# Reading a minibinder interface, mutant by mutant

A phenylalanine on a loop stands out in this otherwise largely helical site on a KilA-N domain-containing protein from Nostocaceae. The binder is a three-helix minibinder of 63 residues. All structures and outcomes here are computed, and none has been measured.

Target sequence: MNAITIISRQINGSPVEQRQRDGYINATALTSAYKLATGKRRDVSDWLENKRTLETLSHLSSNTGIPVFELYQVFQGSPENGGGTWIHPKLAVRFGIWLSDEFGYQVEQWVEEWVLKGQSTVLDSKVLELESKLETALEAIAQLQAQIQTLLPPSSDFIPPGWDAEVWRSLPPQDKRHFRFLFRRRNFRPSTKNESLALPTVTTEQMKQKQRDEVARLIGEVSPEEKQELQLAKQEMLRQFWAASPDEDVPF

Starting binder: SRRSRERTAYALDRIVEVIKMSGIGMPYDEKYSLLLALLSIAEEAGDEENARNARYLILIMAL

Structure prediction before any mutation:
Amino acid sequence: MNAITIISRQINGSPVEQRQRDGYINATALTSAYKLATGKRRDVSDWLENKRTLETLSHLSSNTGIPVFELYQVFQGSPENGGGTWIHPKLAVRFGIWLSDEFGYQVEQWVEEWVLKGQSTVLDSKVLELESKLETALEAIAQLQAQIQTLLPPSSDFIPPGWDAEVWRSLPPQDKRHFRFLFRRRNFRPSTKNESLALPTVTTEQMKQKQRDEVARLIGEVSPEEKQELQLAKQEMLRQFWAASPDEDVPF
Amino acid sequence: SRRSRERTAYALDRIVEVIKMSGIGMPYDEKYSLLLALLSIAEEAGDEENARNARYLILIMAL
Repeated sequence: MNAITIISRQINGSPVEQRQRDGYINATALTSAYKLATGKRRDVSDWLENKRTLETLSHLSSNTGIPVFELYQVFQGSPENGGGTWIHPKLAVRFGIWLSDEFGYQVEQWVEEWVLKGQSTVLDSKVLELESKLETALEAIAQLQAQIQTLLPPSSDFIPPGWDAEVWRSLPPQDKRHFRFLFRRRNFRPSTKNESLALPTVTTEQMKQKQRDEVARLIGEVSPEEKQELQLAKQEMLRQFWAASPDEDVPF
Repeated sequence: SRRSRERTAYALDRIVEVIKMSGIGMPYDEKYSLLLALLSIAEEAGDEENARNARYLILIMAL
């Protein structure tokens, strides 16, 4: 179990830690890297005591809403164990410049990379969410197909209740298909069988009205000319559906 | 993504087959619930072709 994920950074062969969660950089590690590179000692506390740094802290606190005491955080121990002074990414850039131009440039690159990775992680999460929704929809479609198949009679000699058999035999095939459909329509109530599916529940009147409002919105976006074309296309689709070979190609 | 668009198109084709098998007997709420869900998925993904096709199917059935 890792409560804190650390990005391992390096400058001149020296390790510097950055927190993945909030981009904070270990300033104590930066001072150690600076001493190894130059032989010169710098203390984070000296920088924090500068009047210019105090003004920066006040300004950053006002713009971000982060209290000054949270903009730099002091912990016991070594940097690899979470010790040292950890500073906000924007402060870290200024601290790096205070050390040298090279350190300022490098810290700026780390902060930029951290921002970009955060944006990429959000996009990946959205893609996974959409794929999960699509999988749920596909599973619901498969359940509906299975339920429709259970409504089909095993043979074509099914006569709906209330029909005289002799009268029924005299019906054209298209009329038999139509009356079977009407009978089955009265009793057909498809549903999903698994509540873990994210398919919308449509049993409440409130949910039904929300769907009607959404469909009405889509209709309102269509010009009168497009509406007429769609109505003609619907009539042609229905004509072709009912004109298909009645008992050979249509399961009802 | 490309995989997501292909799977959305497949789902739309499968819904068309479900509609054909049920005729006009499928309850209003079930057919629109699925099509509206697929429309939302396509719109959120920036998948203009599948969004247009889902919208077309909704309109054909509603008008």

That phenylalanine, the target's F188, lies in sequence between two helical stretches of the site, roughly K126 to L151 and K208 to F241. Every mutation below is in the binder. Each mutant is compared with the parent, the best design so far, and its mutations carry forward only if it becomes the new parent.

## 1. D29E and L59R

D29 in helix 2 touches target V202, while L59 in helix 3 sits among target L218, I219, V222 and L230. How should this mutant rank against the parent?

Prediction: Far below it.

The mutant cannot be placed reliably on the target, so there are no new contacts to interpret. Either mutation, or the combination, could be responsible.

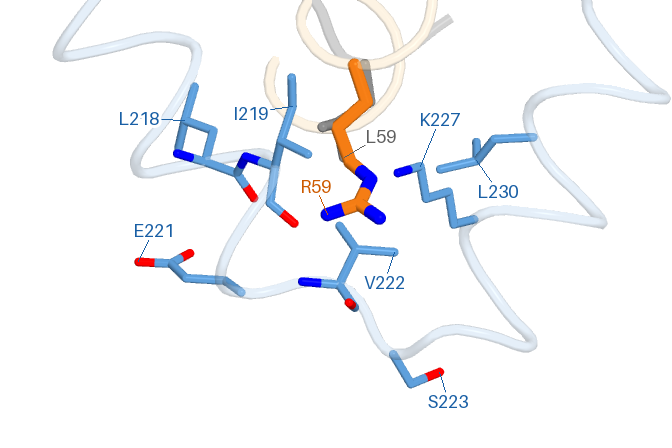
L59R is overlaid on the parent's pose near target L218, I219, V222 and L230, with the old side chain gray, the new one orange and target residues blue. In every panel, a dashed line is a polar contact in that particular model; a bond that most other predictions lack is treated as absent in the text.

## 2. T8I and R14Q

In helix 1, T8 grazes target L134 and R14 hydrogen-bonds to target Q145. Is the mutant likely to gain or lose affinity?

Prediction: Likely neither; affinity probably holds.

I8 rests against L134 and Q14 keeps the hydrogen bond, suggesting that this bond needs no positive charge. Binder K20 and A62 also pick up target F241 and I219, respectively.

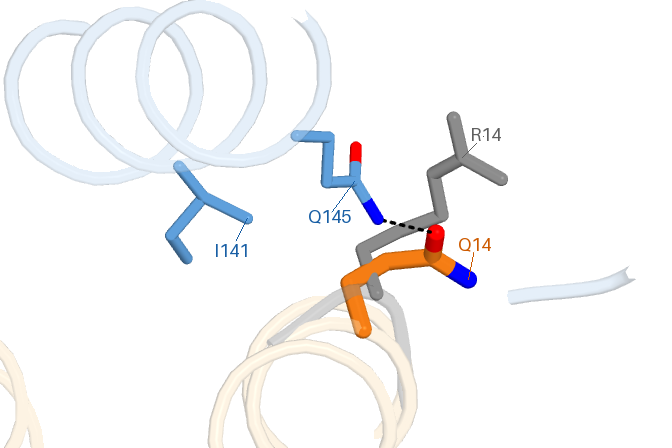
R14Q is shown with target I141 and Q145.

## 3. P27Y and Y56R

P27, in the loop after helix 1, lies against target F188, and Y56 in helix 3 touches target L230. What is the call: keep, cut or indifferent?

Prediction: Keep; modelled binding improves greatly, and this becomes the parent.

Y27 spreads across target L144, Q147, I148, L151 and L197. R56 retains L230 and adds a salt bridge to target E229. Burying a large ring and pairing opposite charges could both help, though their shares cannot be separated. A few contacts disappear, including the backbone hydrogen bond between binder M61 and target K234.

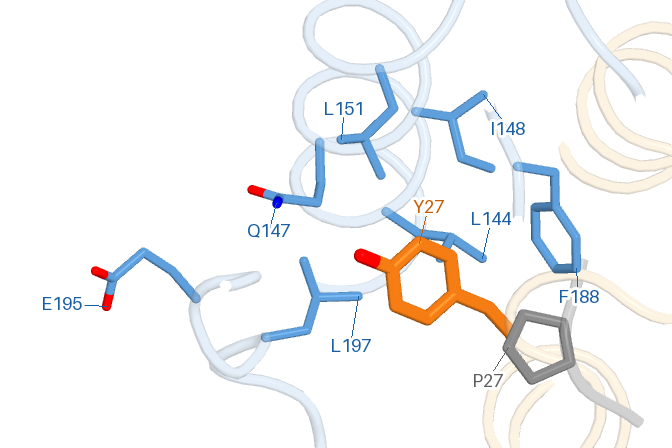
P27Y is shown with target L144, Q147, I148, L151, F188 and L197.

## 4. I58L

I58 in helix 3 contacts target V215 and L218. Should the mutant bind worse than the parent?

Prediction: No, about the same.

L58 keeps V215 but loses L218. The position seems to tolerate a small change in hydrophobic shape.

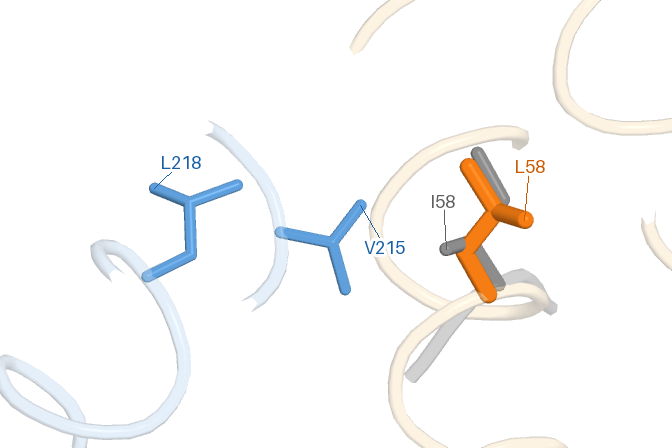
I58L is shown beside target V215 and L218.

## 5. L38F

L38 in helix 2 only brushes target L134, A137 and I141. Where should this mutant rank?

Prediction: Far below the parent.

F38 presses against all three, while binder M26 loses target I148 and F188. The ring may be too bulky for the space, shifting the binder at the expense of its loop. Closer contact at one position need not improve the whole fit.

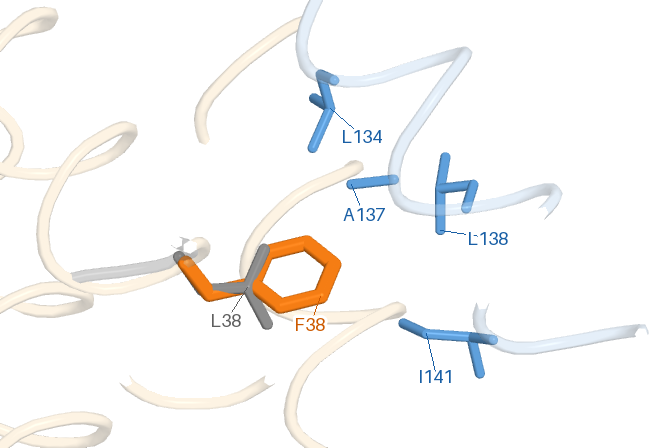
L38F is shown with target L134, A137, L138 and I141.

## 6. V18I and L39V

V18 in helix 1 meets target L144 and Q145, and L39 in helix 2 skims target E214 and L218. Would affinity rise or fall?

Prediction: It is expected to hold.

I18 keeps the same partners, while V39 has no consistent target contact. Both mutations are conservative, and L39 probably contributes little to the interface anyway.

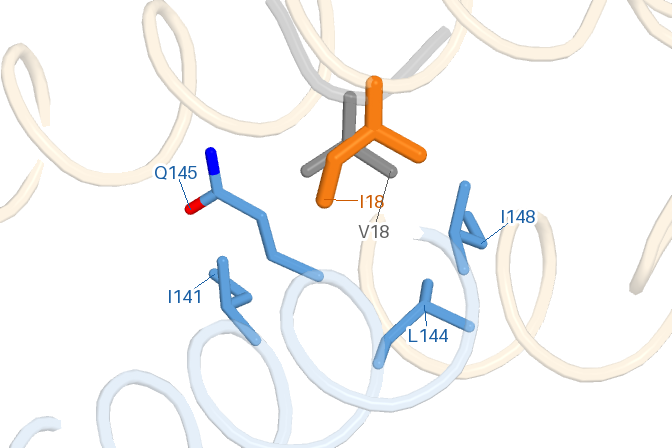
V18I is shown near target I141, L144, Q145 and I148.

## 7. Y32M

Y32 in helix 2 leans on target V215. Is this mutation one to keep, one to cut, or neither?

Prediction: Keep; computed binding improves, and the mutant becomes the parent.

M32 touches target Q211 as well as V215, although binder R55 loses target L218. A flexible, unbranched side chain may follow this helical surface better than a rigid ring. As the only mutation, Y32M earns the credit.

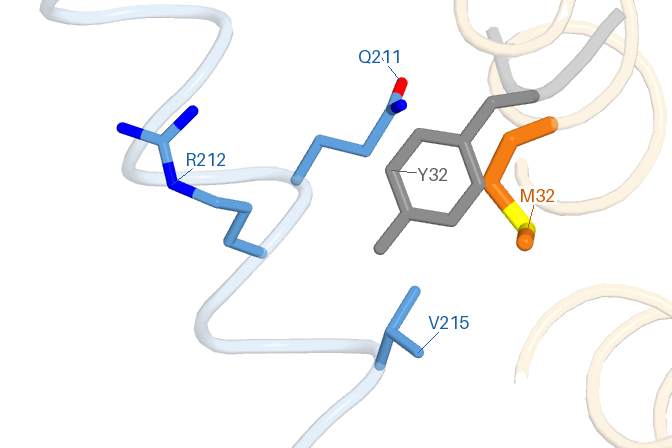
Y32M is shown with target Q211, R212 and V215.

## 8. L63V

L63, the binder's last residue, touches target I219, K227 and L230. Should shortening it weaken binding?

Prediction: No, binding should stay about the same.

V63 contacts target L230 and Q231 and forms a backbone hydrogen bond to Q231. The chain end may be free enough to trade one set of partners for another.

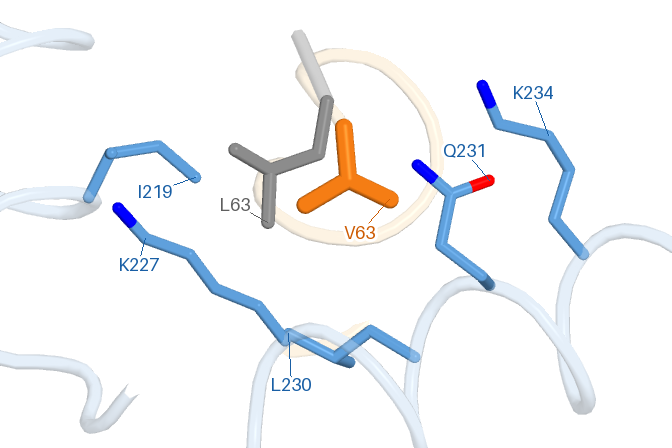
L63V is shown among target I219, K227, L230 and Q231.

## 9. A45Y and A62Y

A45 in helix 2 scarcely reaches target L130, and A62 in helix 3 sits against target I219. How does this mutant rank?

Prediction: Below the parent.

Y45 lies on L130, and Y62 covers target V215 and I219. A salt bridge forms between binder D29 and target K208, while that between binder E44 and target K133 breaks. The contacts do not clearly explain the decline, though either ring might crowd its surroundings.

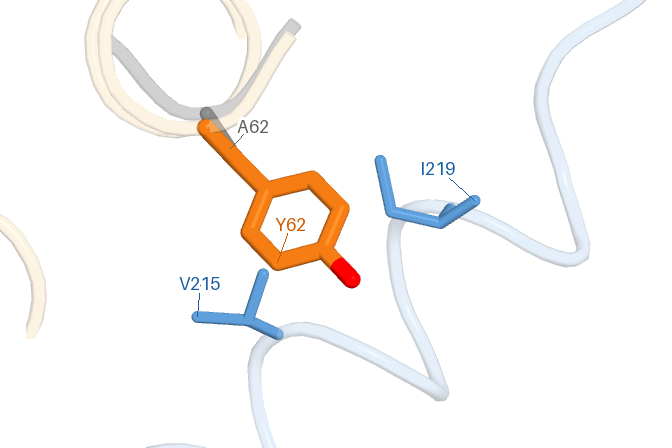
A62Y is shown beside target V215 and I219.

## 10. L59R

L59 still sits among target L218, I219, V222 and L230. Is this mutation on its own likely to gain or lose affinity?

Prediction: Probably neither.

R59 keeps L218, V222 and L230, hydrogen-bonds to the L218 backbone and forms a salt bridge with target E221. Binder R55 loses its bridges to target E221 and E226, so gains and losses may cancel. This casts suspicion on D29E in the first mutant, but the parents differ, leaving the cause uncertain.

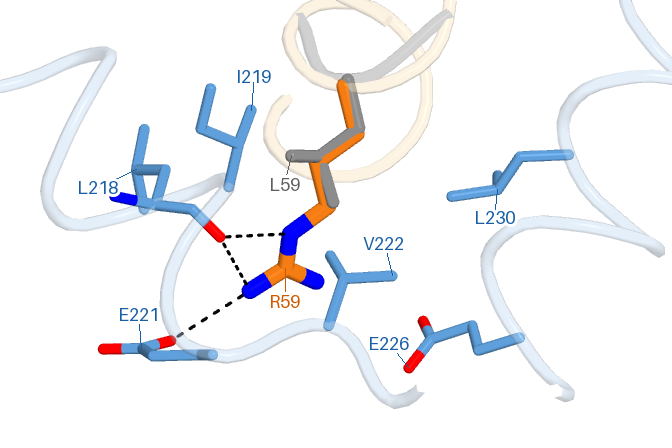
L59R is shown with target L218, E221, V222 and L230.

## 11. L34D and L59T

L34 in helix 2 covers target A137, A140 and I141, while L59 occupies the patch around target L218 and V222. Keep, cut or indifferent?

Prediction: Cut; modelled binding worsens.

D34 retains only I141, and T59 touches only target I219 and L230. Binder R55 again loses its salt bridges. Placing a carboxylate against a nonpolar surface is a plausible cost, but the shorter threonine could also contribute.

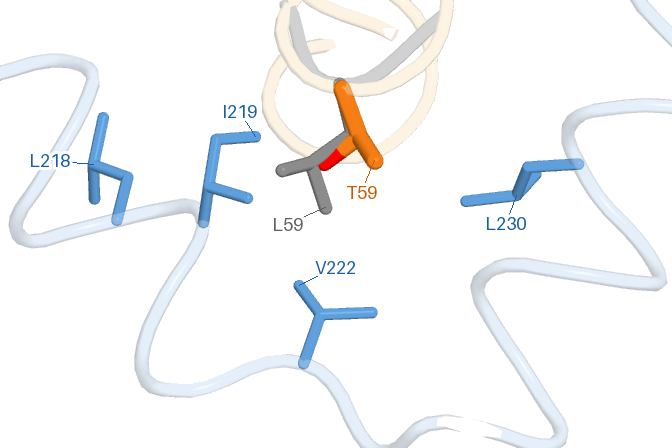
L59T is shown among target L218, I219, V222 and L230.

## 12. Y10I

Y10 in helix 1 rests on target L138. Should this mutant bind less well than the parent?

Prediction: No, about equally well.

I10 makes no lasting target contact, and binder R14 loses its hydrogen bond to target Q145. Both interactions appear dispensable here, though small gains, such as binder Y27 reaching target S191, may compensate.

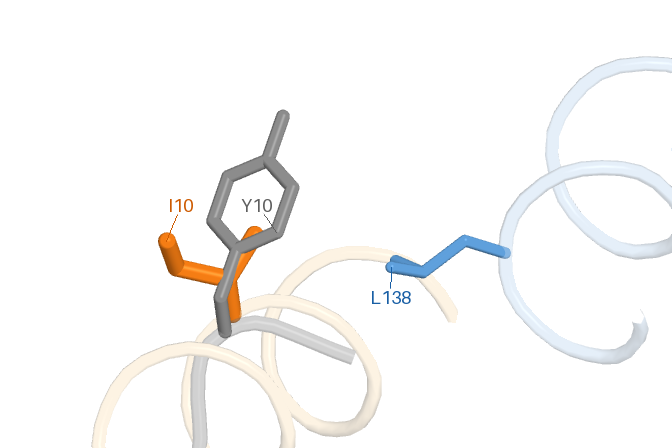
Y10I is shown beside target L138.

## 13. S4I and S33F

S4 in helix 1 lightly touches target L134, as S33 in helix 2 does target V202 and Q211. Does the mutant rank above, below or level with the parent?

Prediction: Level with it.

I4 contacts target V127, L130, E131 and L134, and F33 lies along target P200, T201 and V202. Why this extra packing brings no advantage is unclear from the contacts.

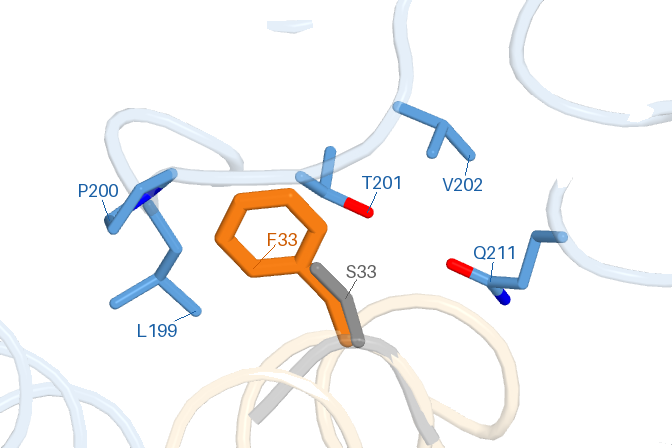
S33F is shown with target P200, T201, V202 and Q211.

## 14. R14K and L59K

R14 touches target I141 and hydrogen-bonds to target Q145, while L59 fills its hydrophobic patch. Is affinity likely to be gained or lost?

Prediction: Neither; it probably stays steady.

K14 only grazes I141 and Q145. K59 keeps target V222 and L230 and pairs with target E226, as binder R55 loses its bridges. Like arginine, lysine has a long hydrocarbon stem that may partly stand in for leucine.

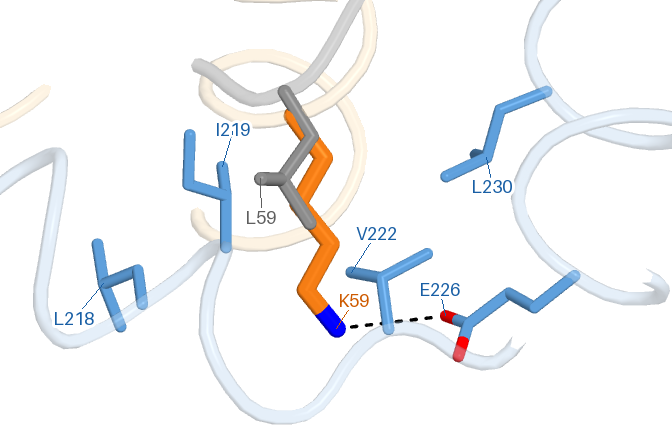
L59K is shown with target V222, E226 and L230.

## 15. R14L and L34E

R14 meets target I141 and Q145, and L34 covers target A137, A140 and I141. What is the call on this pair?

Prediction: Cut; binding is expected to weaken.

L14 keeps I141 but loses the hydrogen bond, and E34 keeps A140 and I141 but loses A137. Other mutants tolerate losing that bond, whereas both with an acid at position 34 fare worse. That points to a cost of burying charge, although no mutant isolates it.

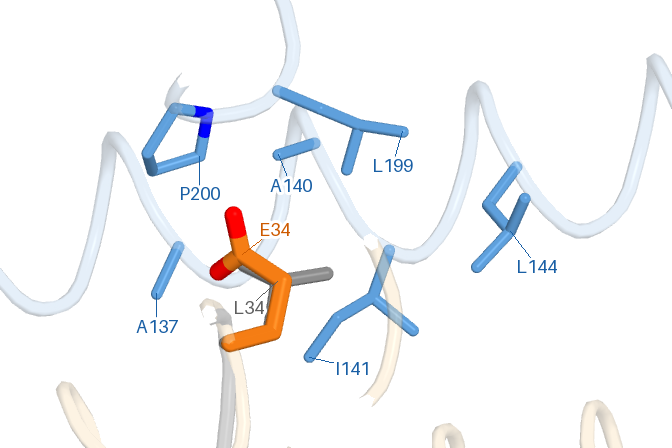
L34E is shown with target A137, A140 and I141.

## 16. L63M

The terminal L63 contacts target I219, K227 and L230. Should methionine here make binding worse?

Prediction: No, it should be much the same.

M63 keeps I219 and K227, trades L230 for target V222 and makes a backbone hydrogen bond to target Q231. As with valine, the chain end seems to adapt.

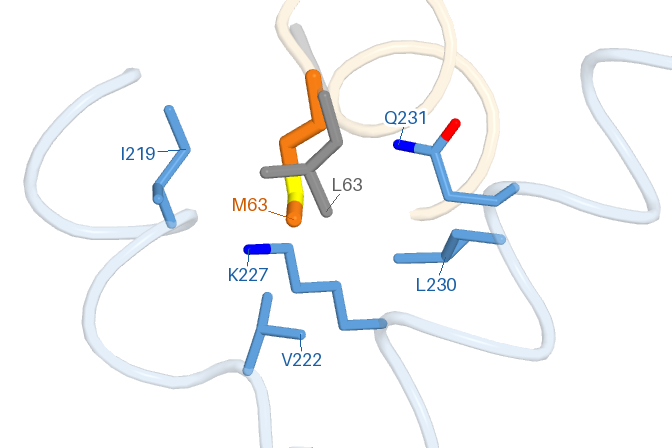
L63M is shown among target I219, V222, K227, L230 and Q231.

## What the target wants from a binder

The best design carries P27Y, Y32M and Y56R. It is predicted to bind far better than the start, with a confidently modelled interface.

Final binder: SRRSRERTAYALDRIVEVIKMSGIGMYYDEKMSLLLALLSIAEEAGDEENARNARRLILIMAL

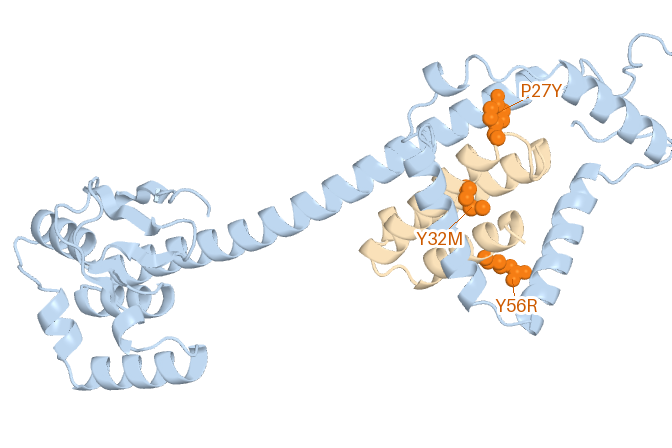
The final complex is shown with the target pale blue, the binder pale orange and the side chains from P27Y, Y32M and Y56R as orange spheres.

Along the target's first helical stretch, the predictions favor nonpolar coverage: binder L34 on A137, A140 and I141, and binder Y27 on L144 and I148. Along the second, they favor flexible M32 against target Q211 and V215, and positive R56 beside target E229. The evidence supports Y27 and R56 only as a pair.

Binder position 59 covers target V222 and L230 with leucine, though the improved parent also accepts long, positive side chains there. Positions 10, 58 and 63 tolerate the hydrophobic swaps tried.

The predictions argue most clearly against phenylalanine at binder position 38. They also disfavor tyrosines at 45 and 62 together and, less certainly, an acid at 34 or glutamate at 29.